# A helical minibinder against a halobacterial transcriptional regulator

Our starting design was a minibinder of 67 residues that rested two helices against its target, a transcriptional regulator from Halobacteria, or possibly one domain of it.

Target sequence: MDDELGDIRYIINSKYREYVILDLSEGISYPTKIKDNHDARLPNISRALTELQERDVVEVVADEHPGKLYALTDYGETLVERMYEEELF

Starting binder: VSPPLLRFLENAAEELIETEAAFLSAERNRGRVPKPDREEAEGKYRHAQQSLELAVYAVRGARRREQ

Predicted structure:
Amino acid sequence: MDDELGDIRYIINSKYREYVILDLSEGISYPTKIKDNHDARLPNISRALTELQERDVVEVVADEHPGKLYALTDYGETLVERMYEEELF
Amino acid sequence: VSPPLLRFLENAAEELIETEAAFLSAERNRGRVPKPDREEAEGKYRHAQQSLELAVYAVRGARRREQ
Repeated sequence: MDDELGDIRYIINSKYREYVILDLSEGISYPTKIKDNHDARLPNISRALTELQERDVVEVVADEHPGKLYALTDYGETLVERMYEEELF
Repeated sequence: VSPPLLRFLENAAEELIETEAAFLSAERNRGRVPKPDREEAEGKYRHAQQSLELAVYAVRGARRREQ
């Protein structure tokens, strides 16, 4: 029924998933940029991106050498809008 | 080419110009600028270079697919 709340809880239960969402809410980004913005380690950011991709929250929008670019999906944008409206950030 | 991808390219180019100037300034002033600040400026410059490279290849790929 309320799959959005479940996915929102999934995001906020990991600081790494939160970092990813915060960065992608500002636009297209990539793992090294996200990790540097939040003083995190690349494996944790990469894992968070994979987890959010599996839930259709983020997607790969370019997959060219030398790496992948990520963005929020339409669903991911819906989640972020709801998180802001309900002050869950 | 999508507007968000073009904006990413534009931002990367602007970031590169700004971070190159900051990095070169920090290097010229090694005796006055603390090491952590010089390392931050260098990191931001390398990050901007990576962003621009990714953006250029992504835009080139998108243009090929639009043919």

All the structures and binding outcomes here came from computation, and none was measured.

From the binder's first helix, L5 touched target I28, while F8 lay against I28, Y30 and L69. From the second, H47, Q50, S51 and L54 gathered around target Y30. Farther along, binder E53 and Y57 met the target loop containing H65 and P66, and binder R65 formed a salt bridge with target E64.

Each candidate introduced replacements into the best binder so far, which we'll call the baseline.

## The target loop and the hydrophobic patch

We began with Y57Q+A58R. Binder Y57 had leaned on target H65 and P66, while A58 just grazed A62, E64 and L69. The candidate ranked far worse, and the prediction could not place it reliably. Losing the ring or crowding in an arginine could each have been responsible.

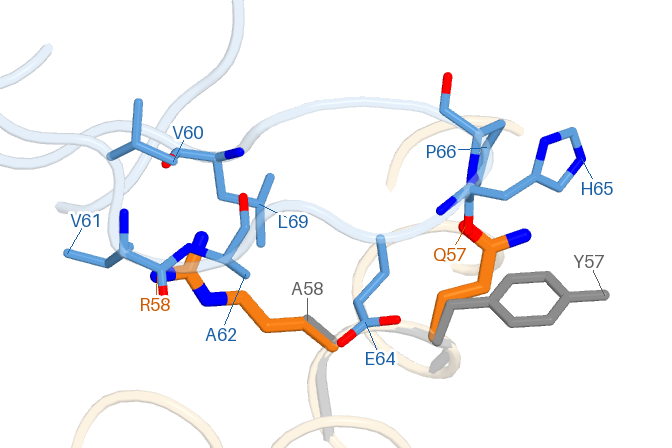
Y57Q+A58R overlaid on the baseline pose near target A62, E64, H65, P66 and L69, with old side chains gray, new ones orange and target residues blue. The close-ups each come from a single predicted structure, whose polar contacts are dashed; the text goes by what most predictions agree on, which may be fewer bonds.

F8D replaced the binder ring that covered target I28, Y30 and L69. Predicted affinity decreased sharply, leaving no trustworthy pose. A short, charged side chain was probably a poor partner for that hydrophobic patch, since burying a carboxylate means stripping away its water.

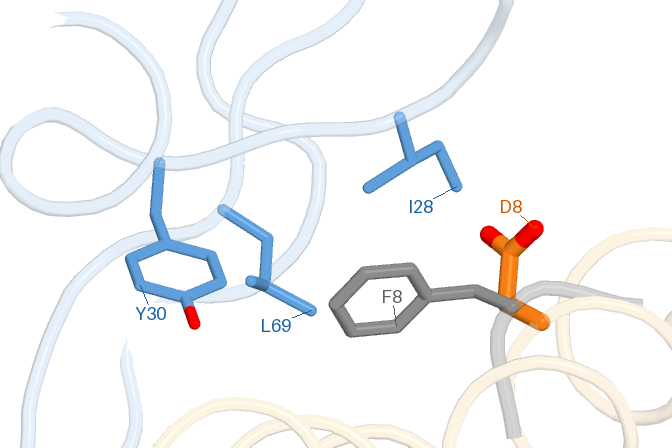
F8D overlaid on the baseline pose beside target I28, Y30 and L69.

A58L changed only the alanine that skimmed target A62, E64 and L69. It came out far behind in the prediction, with no dependable placement. Leucine and the earlier arginine differ in charge but share bulk, suggesting that this position had little room.

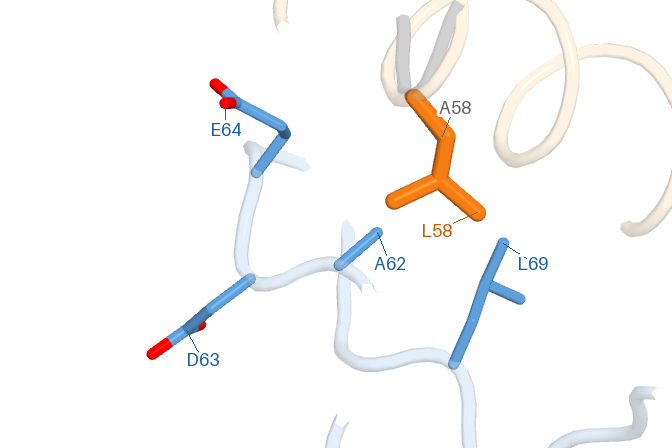
A58L set onto the baseline pose near target A62, E64 and L69.

## Around target Y30 and E64

Next came P4E+Q50L+G61A. Binder Q50 had rested against target Y30 and T32, while P4 only brushed I28 and G61 hardly reached E64. This candidate ranked better and became the baseline.

Binder L50 lay against target Y30, A61 made fuller contact with E64, and E4 stayed marginal, although Y57 lost target P66. Leucine may have suited the aromatic ring, and alanine generally steadies a helix better than glycine, but we cannot credit any one replacement.

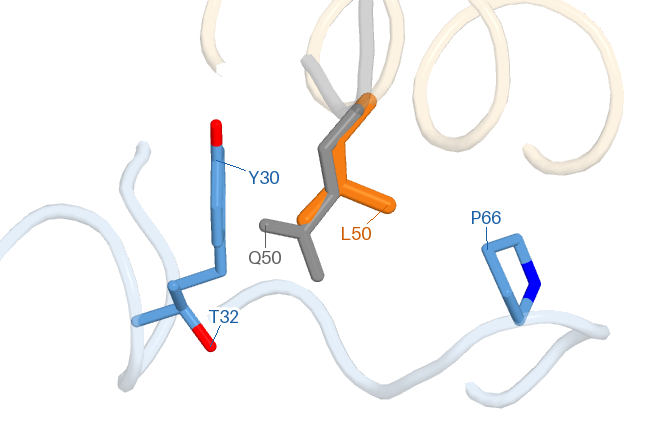
Q50L with target Y30, T32 and P66.

S51H replaced a serine that both touched target Y30 and hydrogen-bonded to it. The change was predicted to diminish binding. Histidine kept the contact but lost the bond. Binder H47 also lost its backbone hydrogen bond with target Y30 while gaining contact with T32, and binder L50 came off Y30. The larger side chain apparently disturbed its neighbors.

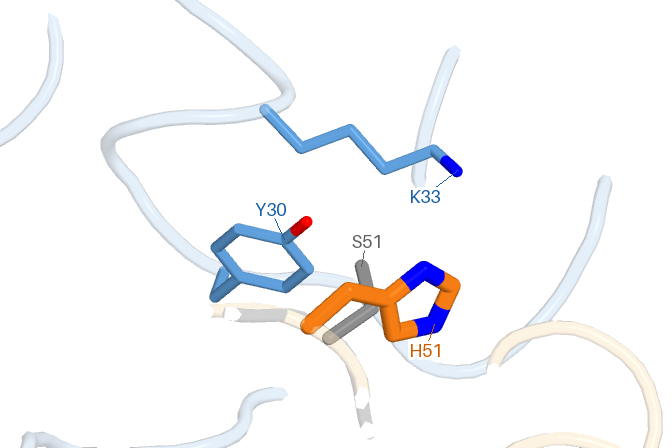
S51H beside target Y30 and K33.

In E15I+A61R, the original glutamate had grazed target K33, and the alanine had sat against target E64. The pair ranked far worse and gave no reliable pose. Arginine near a glutamate sounds attractive, but it may have been too large here, and E15I could also have contributed.

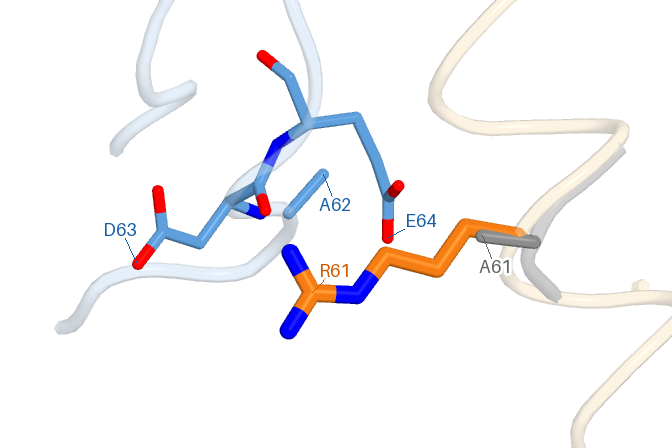
A61R overlaid on the baseline pose near target A62, D63 and E64.

E42D+L50R changed a glutamate with no lasting target contact and the leucine on target Y30. Predicted affinity decreased. Binder R50 touched target Y30 and P66 and hydrogen-bonded to the P66 backbone. Binder Y57 regained P66, but L5 lost target I28. That loss, or the cost of partly burying a charge, may have outweighed the gains, though the effect of E42D was not separated.

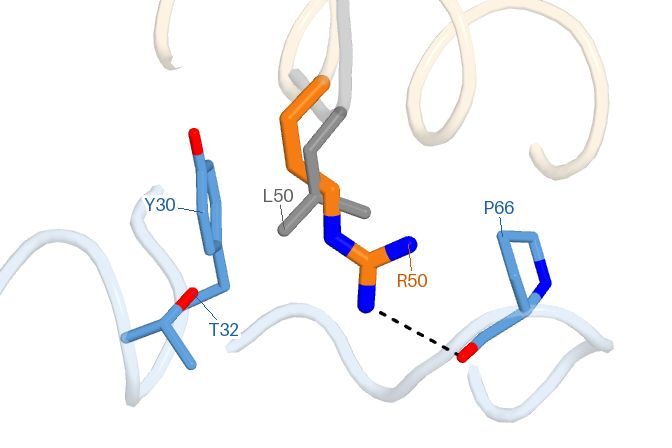
L50R among target Y30, T32 and P66.

## The surface from target I28 to K33

F8Q put a neutral amide in place of the ring on target I28, Y30 and L69. It fell far behind in the prediction and could not be positioned with confidence. Charge alone therefore seemed unlikely to explain F8D, since both replacements removed a broad hydrophobic surface.

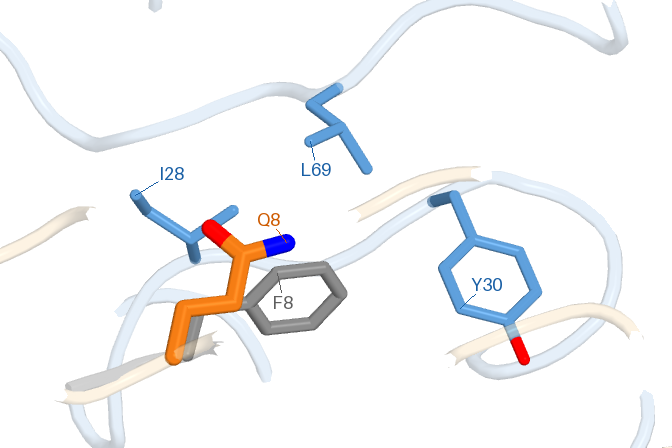
F8Q laid onto the baseline pose with target I28, Y30 and L69.

F8Q+S51N exchanged that same ring along with the serine hydrogen-bonded to target Y30. The candidate ranked far worse, without a credible pose. Asparagine did not rescue F8Q, and we learned little about its own effect.

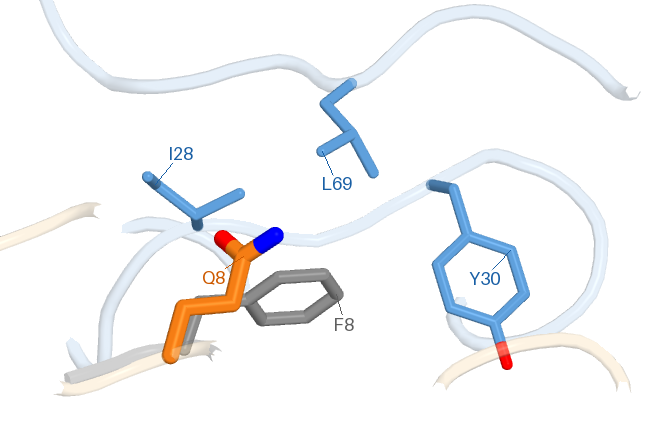
F8Q from F8Q+S51N, overlaid on the baseline pose near target I28, Y30 and L69.

F8M+H47I+L50S altered three partners of target Y30. Binder F8 and L50 had pressed against it, while H47 made a backbone hydrogen bond with it and touched target K33. Predicted affinity decreased steeply, and no convincing complex emerged. Too much of the cluster was probably disturbed, but methionine's own suitability remained unknown.

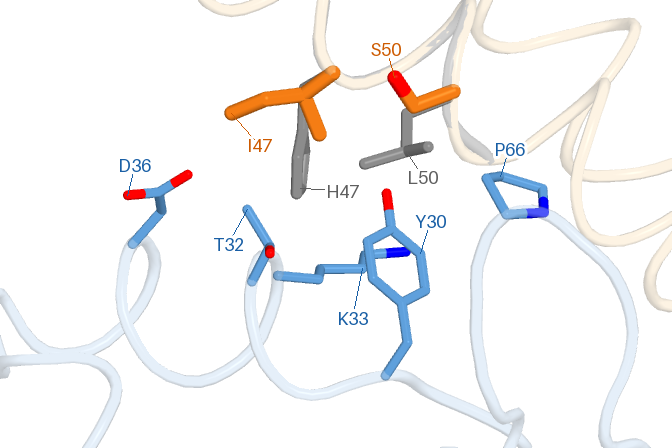
H47I and L50S overlaid on the baseline pose near target Y30, T32, K33 and P66.

F8Q+H47V+S51H replaced the ring on the hydrophobic patch and both binder residues hydrogen-bonded to target Y30. It ranked far worse, with its placement uncertain. F8Q and S51H had each been unfavorable alone, so we could not judge the valine.

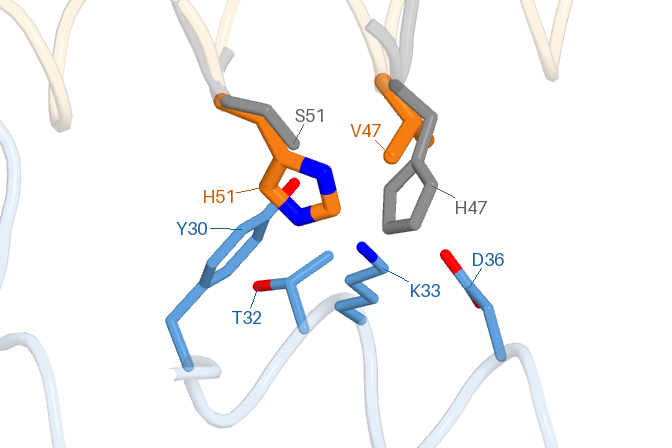
H47V and S51H set onto the baseline pose near target Y30, T32, K33 and D36.

## Between target Y30 and P66

N11D+L54F changed an asparagine with no regular target partner and a leucine nestled against target Y30, P66, G67 and L69. It came out ahead in the prediction, and both replacements were carried forward.

Binder F54 kept the same partners, while D11 still had none. Binder S51 regained a backbone hydrogen bond with target Y30, and E53 reached target H65. The broader ring plausibly filled this site more completely, although it was never tested without N11D.

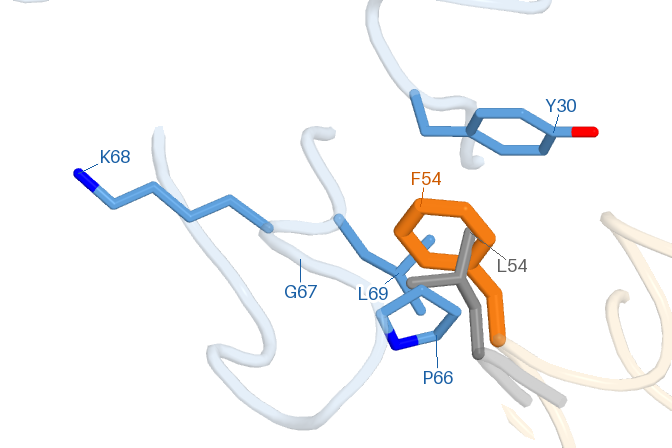
L54F with target Y30, P66, G67, K68 and L69.

S51M replaced the small residue that sat against target Y30 and shared hydrogen bonds with it. This was predicted to diminish binding greatly, and no pose was reliable enough to interpret. Together with S51H, it suggested a tight site suited to serine's size and hydroxyl group.

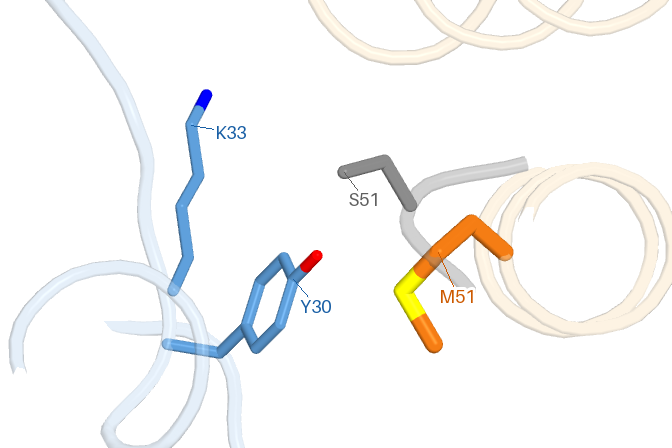
S51M near target Y30 and K33.

## The first helix and the target helix around K33

S25E changed a serine on the binder's first helix that had no persistent target contact. The ranking was essentially unchanged, and the baseline stayed. Glutamate found no steady partner either, which probably explained the indifference.

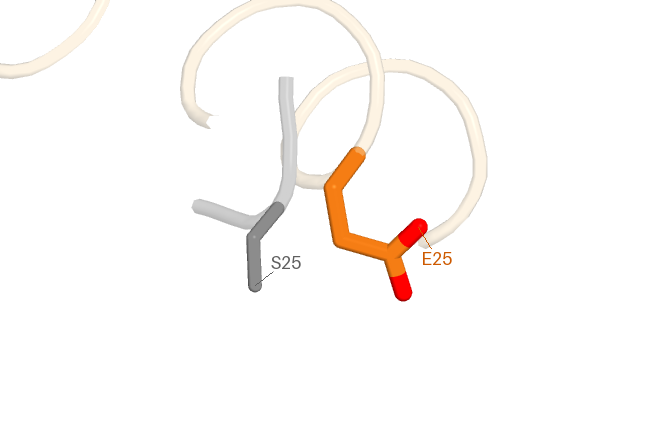
S25E, with no target residue near enough to draw.

H47Q replaced a histidine that, in this baseline, made a backbone hydrogen bond with target Y30 and both touched and hydrogen-bonded to target D36. Predicted affinity increased, making this the new baseline. Glutamine kept the Y30 bond and traded D36 for contact with target K33 and a hydrogen bond to target N37. Its flexible amide may have matched that polar helix more comfortably than a rigid ring.

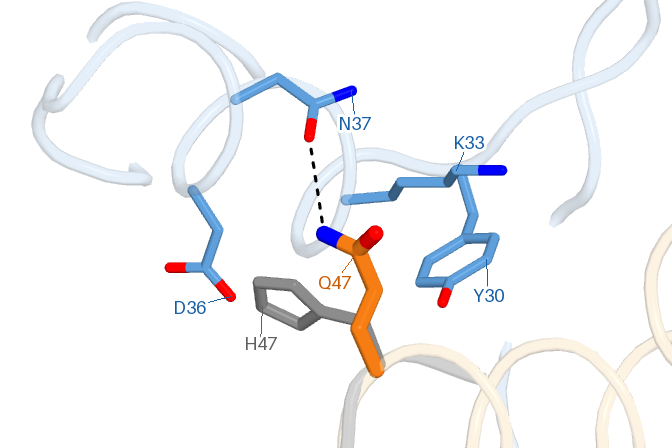
H47Q with target Y30, K33, D36 and N37.

## The flanks of target Y30

F8A+Q47I replaced the ring on target I28, Y30 and L69, and the glutamine that linked target Y30, K33 and N37. The candidate ranked far worse and yielded no dependable complex. Alanine offers little covering surface and isoleucine's side chain cannot hydrogen-bond, so either could have been costly.

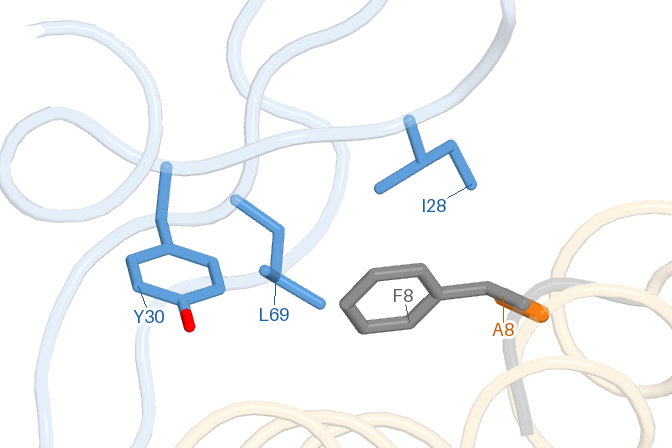
F8A overlaid on the baseline pose beside target I28, Y30 and L69.

L50F replaced a leucine that by now contacted target Y30, T32 and P66. It came out far behind in the prediction. The ring kept Y30 and P66 but lost T32. Binder F54 gained target K68 and Y57 regained P66, yet Q47 lost its backbone hydrogen bond with target Y30, and E53 lost both its bond and its contact with target H65. The extra bulk probably shifted the binder away from these polar partners.

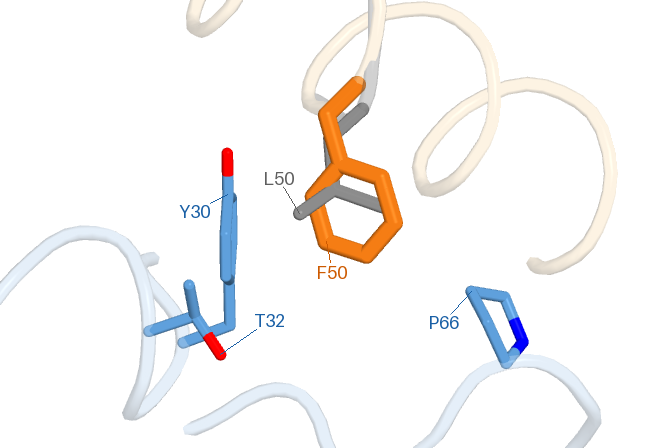
L50F beside target Y30, T32 and P66.

## The interface as a whole

The best design was the baseline reached with H47Q. It carried P4E+N11D+H47Q+Q50L+L54F+G61A, ranked far better than the start, and had a confidently predicted interface.

Final binder: VSPELLRFLEDAAEELIETEAAFLSAERNRGRVPKPDREEAEGKYRQAQLSLEFAVYAVRAARRREQ

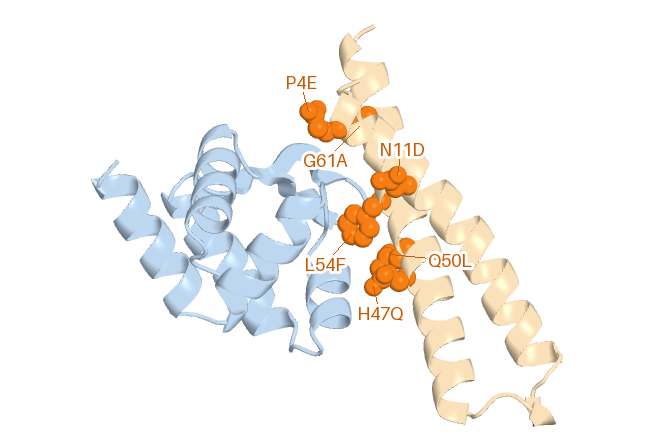
The final complex, with the target pale blue, the binder pale orange and side chains that differ from the start as orange spheres.

So what did this target want from a binder? The predictions favored a close hydrophobic fit around target Y30. On the binder, that meant phenylalanine at 8 over target I28 and L69, with L5 alongside, leucine at 50, and phenylalanine at 54 toward target P66. The last two arrived with other replacements, so their individual benefits remained inferences.

The favored polar partners were a small serine at binder position 51, bonded to target Y30, and glutamine at 47, reaching target N37. Binder E53 and Y57 held target H65, while A61 and the positively charged R65 met target E64, though none of these was tested alone.

The predictions argued against polar side chains at binder position 8, bulk at 51 or 58, and phenylalanine at 50. Less certainly, they also disfavored arginine at 50 or 61. Above all, they favored side chains sized to each site, covering target Y30 while preserving the hydrogen bonds around it.